The target was a DUF3558 domain-containing protein from Amycolatopsis.

Target sequence: MLAPKVSQPLTNTAPYVTDPCSALPISEIEKVGGKVKGTSIAESIVGKSCQWTFDGSTGNVSGGFYAGNKRGLNSLYLENQAGRLSTFQPHAPVEGYPAVVYSAGDEGAGSCALAVGVRDDLTYTVNTQLRTGNPALADPCKMAEQIAAAEITRLKAAS

Starting nanobody, numbered sequentially along the chain: QVQLQESGGGLVQAGGSLRLSCAASGRTFSIIAMGWFRQAPGKEREFVAAVVRRSGTTYNADSVKGRFTISRDNAKNTVSLQMNSLKPEDTAVYYCAASTEKIGLVYYFNYWGQGTQVTVSS

Modelled complex:
């Protein structure tokens, strides 16, 4: 295992794996990205994410627990070791949890992918796709960090 | 803009095989991955298998690895799922899905077929 171990694994994640839009109120997203026009659940190979779409066509952000790969952050460390990531940046801990910022290399300027290891087998992952007009456009990774921190803070408080 | 049509579902005895097929039509040039999800009664829809259009890379859920094989015919815009060694727990509605969107490393499936029933009797 190449990724740091998660010393205090979150145990109350299961409802938000299947219903990721209930993990954070829209107000937490609006604090960092402006007014939200809509939400939807997005399905992928690795699980479900909530997608928050910003008013004025200024982009979107998604957040979800990537339960489908069962390797947590270690999947990104393995992808990096295999040379399949364009960037791989271990990030300072988010609310005490290990994190990585990464890219595949075909993303736009308003894009950031931040994965936070909340268990050895699970990440909470935030992806931004911001466009002109979004207040977070100059630093999309700061938005991703703020959203992940808000989710982890809420889960710690509820446990 | 993309329409998906499944075929090949049905009733089969445990240990048997079925082959599902899915044909895409409409704006098929926008498709970057195709795959299969399934939903058993009372359960959430779950990923089964996918193939990336450009690279041919395949992904399989752990529960079907070694038993199910996804394949693609680029000329016909079809994807097939060969299901071998079927078990009663494979009983579900199987949905064809297509992705026209990739965010980071993740393919998001935004077009869905109507589903085809697969029933595996014991």

All structures and binding outcomes described here were computed, not measured.

E101D/G104A/L105F/Y108F appeared to impair predicted binding severely. In the starting binder's CDR3 loop, L105 lay against target L85, Y102 and A104, and Y108 against target A42 and S44, while E101 and G104 made only glancing contact. The mutant could not be placed reliably, so no single change could be blamed. The starting design remained the current lead.

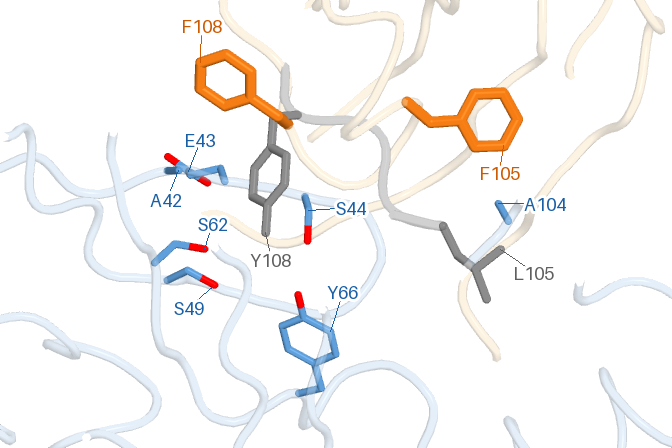
Y108F and L105F overlaid on the starting pose, with old side chains gray, new ones orange and target residues, including A42, S44 and A104, blue. In every panel, a dashed line is a polar contact in that particular model; the text counts only contacts that most of the models share.

The binder with F109R was predicted to underperform the current lead by a wide margin. F109 had formed a backbone-to-backbone hydrogen bond with target E43 and rested on target S44 and I45. The mutant had no dependable binding mode, suggesting that a flexible, charged side chain could not replace the ring beside hydrophobic I45.

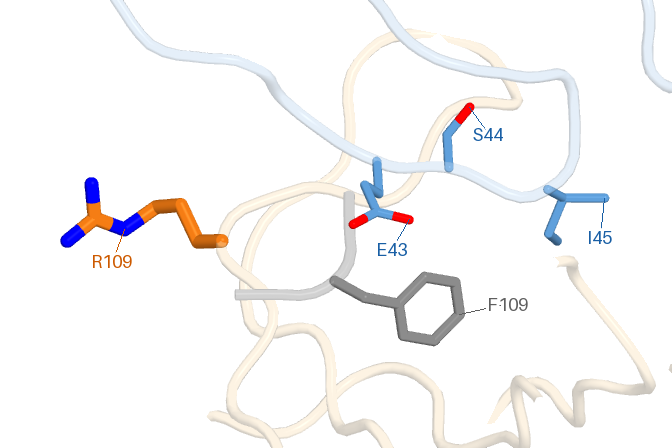
F109R overlaid on the starting pose beside target E43, S44 and I45.

Relative to the current lead, E101Y/G104F/L105R/Y107K seemed to strongly disfavor modelled complex formation. Of the replaced residues, only L105 had been firmly engaged, and arginine may have suited its largely nonpolar site poorly. With no credible complex to inspect, the other changes could not be excluded.

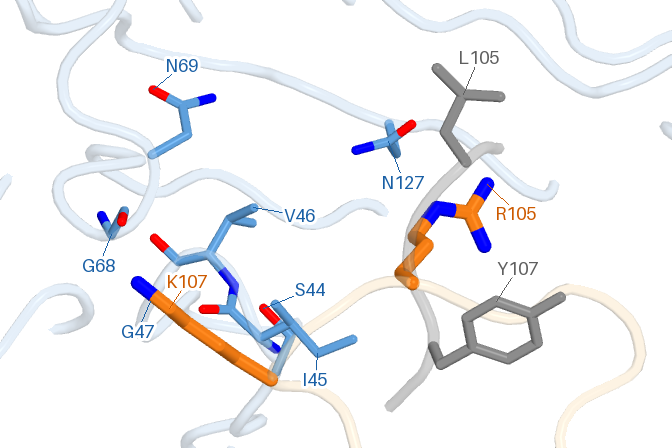
L105R and Y107K overlaid on the starting pose near target S44, I45, V46 and N127.

Y108K outperformed the current lead in the predictions and took its place. The tyrosine had contacted target A42 and S44. Lysine kept the A42 contact and added a hydrogen bond to target Q51, while binder V106 settled against S44. The gain may have reflected lysine's combination of a nonpolar stem and a hydrogen-bonding tip.

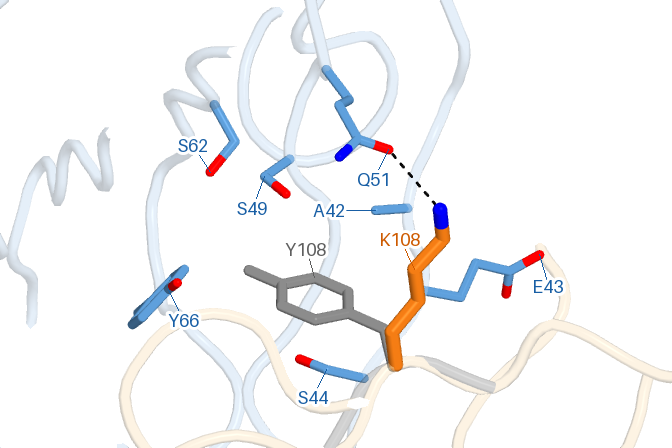
Y108K with target A42, S44 and Q51.

For K102G/I103V/G104F/V106P, the computed binding verdict was unfavorable. The binder shifted, and its residue 103 moved from target N127 to E107. Binder F104 met target A104, and P106 contacted target S44 and Y66 instead of S44 and V46. Binder L105 left target L85 and A104 for I45, and framework R45 lost its salt bridge to target E43. New contacts from binder F37 apparently did not compensate.

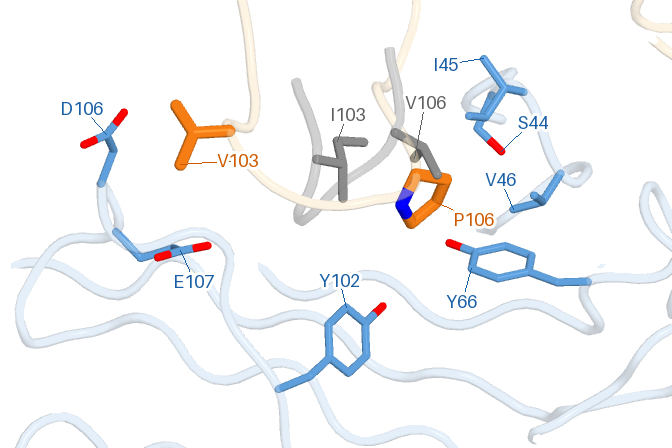
V106P and I103V with target S44, V46, Y66 and E107.

L105F alone appeared to weaken predicted binding greatly. The ring retained target Y102 and A104 but exchanged L85 for L76, and binder V106 lost contact with target S44. Since both side chains are hydrophobic, shape or bulk was the likelier problem.

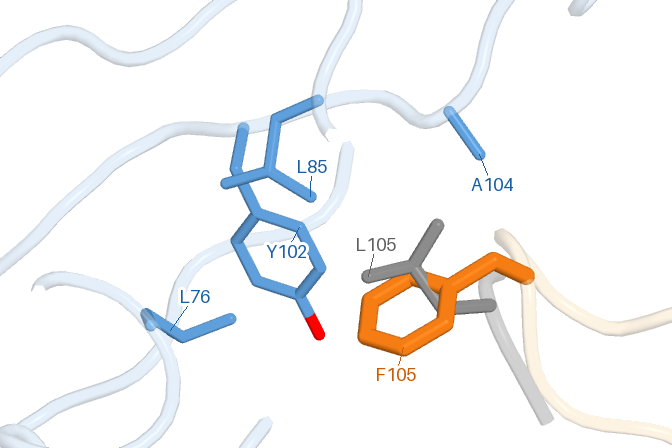
L105F with target L76, L85, Y102 and A104.

The binder with I103P was predicted to outbind the current lead, and the change was carried forward with Y108K. Isoleucine had leaned on target N127, whereas proline only grazed N127 and Q129. However, backbone hydrogen bonds formed from binder G104 to target Y102 and from binder R45 to target K48, and binder F37 met target E43. Proline may have held the loop in a useful shape, offsetting the loss of binder E44's salt bridge to K48 and binder V106's contact with target S44.

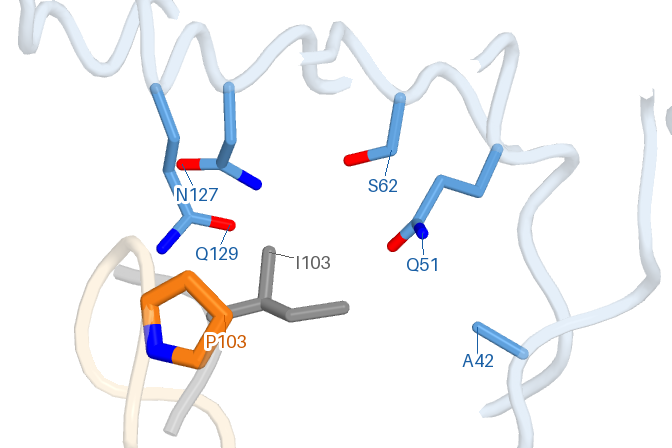
I103P with target Q51, N127 and Q129.

Compared with the current lead, E101R seemed to disfavor modelled complex formation. Glutamate and arginine both hydrogen-bonded to target Q129, while binder K108 switched its hydrogen bond from target Q51 to S62. These contacts did not clearly explain the decline, although repulsion between R101 and K108 was a possibility.

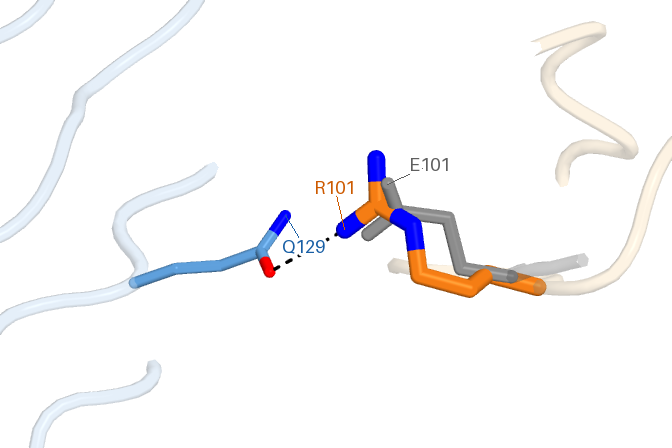
E101R with target Q129.

E101K/G104S/V106Y/K108Y ranked below the current lead in predicted binding. The tyrosines made broad contact: Y106 added target I45, and Y108 hydrogen-bonded to target S62, Y66 and N127. Yet binder positions 101, 104 and 108 lost their hydrogen bonds to target Q129, Y102 and Q51, respectively. Binder E44 regained its salt bridge, but F37, R45 and A50 each gave up an interaction. The new contacts seemingly did not repay those displaced.

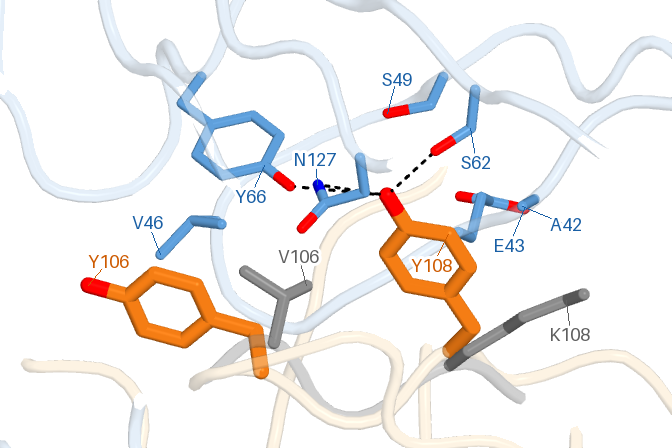
K108Y and V106Y with target A42, V46, S62, Y66 and N127.

For G104P/L105Q/V106A/Y107F, the predicted effect on binding was strongly unfavorable. Proline, which lacks a backbone NH, touched target Y102 and S103 without glycine's hydrogen bond to Y102. Polar Q105 only skimmed the surface where leucine had nestled, the shorter A106 kept target Y66 but lost V46, and F107 loosened from target I45. Any of these losses could have contributed.

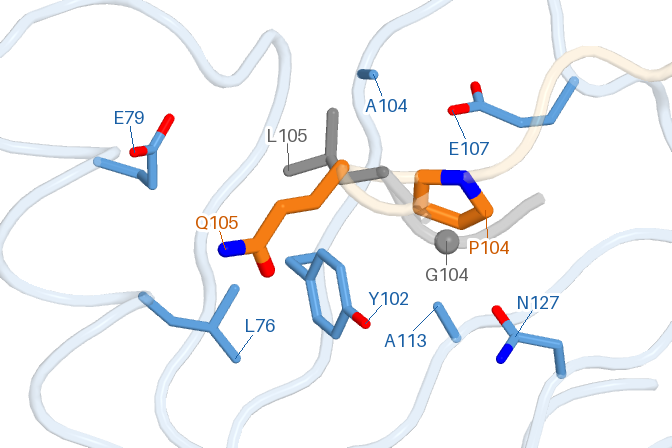
L105Q and G104P with target L76, E79, Y102 and A104.

G104L appeared to impair computed binding. Leucine pressed against target Y102, S103, E107, A113 and N127, and binder E44 recovered its salt bridge to target K48. However, the backbone hydrogen bond to Y102 disappeared, as did binder L105's contact with that residue. A close backbone approach probably mattered more here than added side-chain surface.

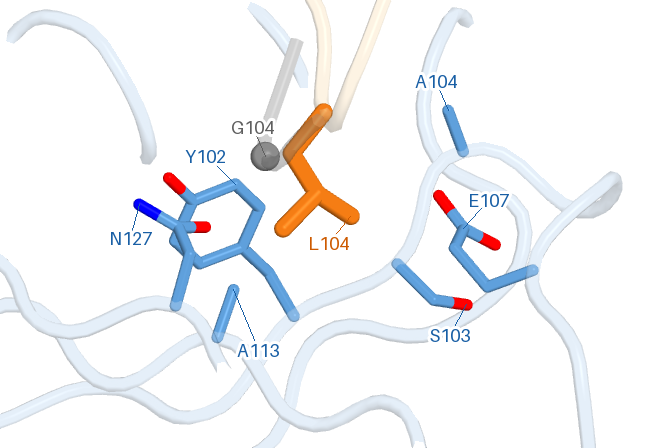
G104L with target Y102, S103, E107, A113 and N127.

The binder with L105I/V106L/K108N/F109N was predicted to fall far short of the current lead. No reliable complex emerged. All the replaced residues had been in close contact with the target, including V106 at target V46 and Y66. Removing the F109 ring echoed the F109R mutant, but its share of the effect was not isolated.

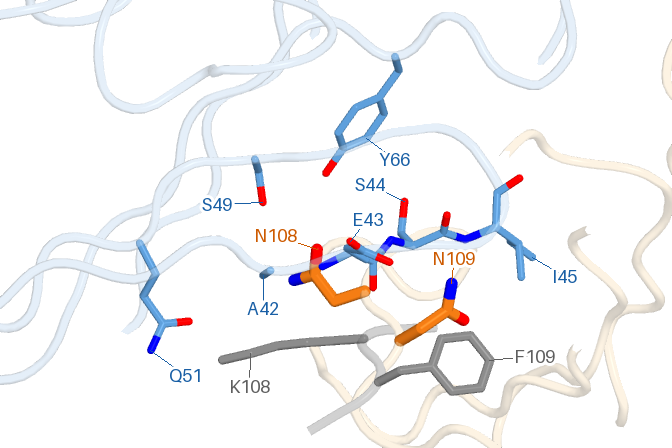
K108N and F109N with target A42, E43, S44, I45 and Q51.

Relative to the current lead, V52L/E101R/K108F/N110D seemed to strongly favor modelled complex formation, and all four changes were kept. F108 gave up lysine's hydrogen bond to target Q51 and lay across target A42, S44 and S49. R101 bonded to Q51 as well as glutamate's former partner, target Q129, and binder P103 closed onto target N127. Because E101R alone had been unfavorable, arginine may have helped only once K108 vacated Q51. Binder positions 52 and 110 made no stable target contact before or after, although indirect contributions remained possible.

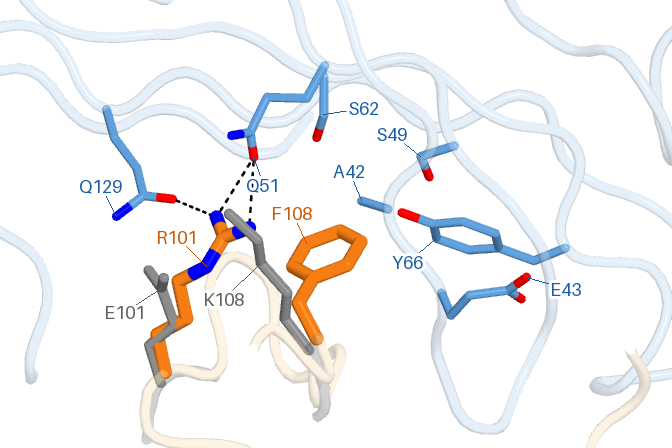
K108F and E101R with target A42, S49, Q51 and Q129.

L105F, made in this new background, underperformed the current lead in predicted binding. Leucine here rested on target A104, and phenylalanine reached target L85 as well. The added contact did not explain the decline, but the direction agreed with the earlier L105F mutant.

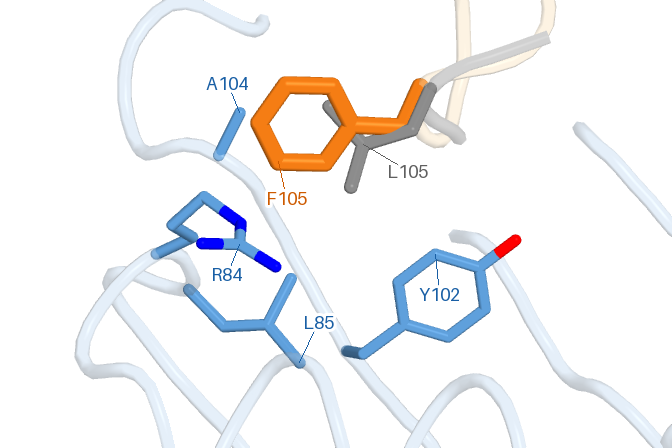
L105F with target R84, L85, Y102 and A104.

For P103G, the computed binding verdict was strongly unfavorable. Proline had sat against target N127 and Q129, whereas glycine merely brushed Y102 and N127. Hydrogen bonds from binder R101 to Q129 and binder G104 to Y102 vanished, along with binder R45's packing against target E43. Binder E44 and L105 gained contacts with target K48 and E79, respectively, but the pattern suggested that a more flexible loop no longer held its neighboring residues in place.

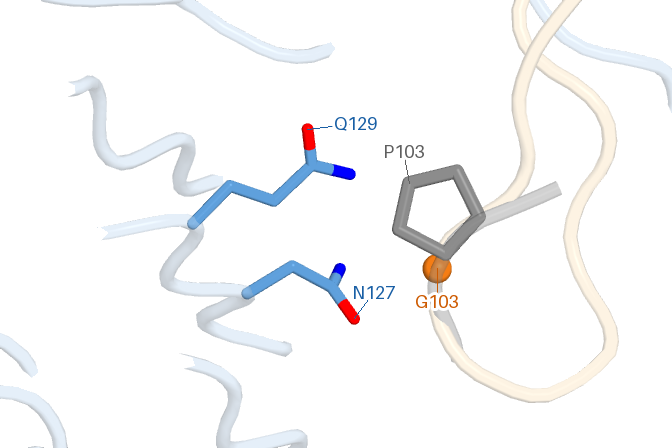
P103G with target N127 and Q129.

The best design overall carried V52L/E101R/I103P/Y108F/N110D relative to the start. It was predicted to bind far better than the starting nanobody, with a confidently modelled interface.

Final sequence: QVQLQESGGGLVQAGGSLRLSCAASGRTFSIIAMGWFRQAPGKEREFVAAVLRRSGTTYNADSVKGRFTISRDNAKNTVSLQMNSLKPEDTAVYYCAASTRKPGLVYFFDYWGQGTQVTVSS

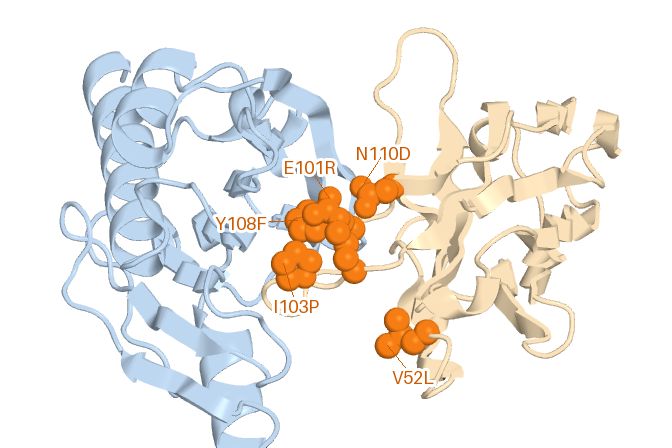
The final complex, with the target pale blue, the binder pale orange and side chains differing from the start shown as orange spheres.

The predictions favored a binder that surrounded target I45 with hydrophobic residues, here F47, A50, Y59, Y107 and F109. Target E43 was held by the binder's R45 salt bridge, F37, W112 and the backbone of F109. Of these binder residues, only Y107 and F109 were varied.

Within CDR3, the preferred arrangement was a rigid proline at 103, a glycine at 104 whose backbone bonded to target Y102 and N127, leucine at 105 and an aromatic ring at 109. Valine at 106 covered target V46 and Y66, although alternatives were tested only in combination. Arginine at 101, bonding to target Q51 and Q129, and phenylalanine at 108 were favored as part of a set with L52 and D110. The predictions argued against glycine at 103, bulk at 104, phenylalanine at 105, removal of the F109 ring, and R101 alongside K108. Additional contact alone did not reliably improve predicted binding, particularly when it displaced a backbone hydrogen bond.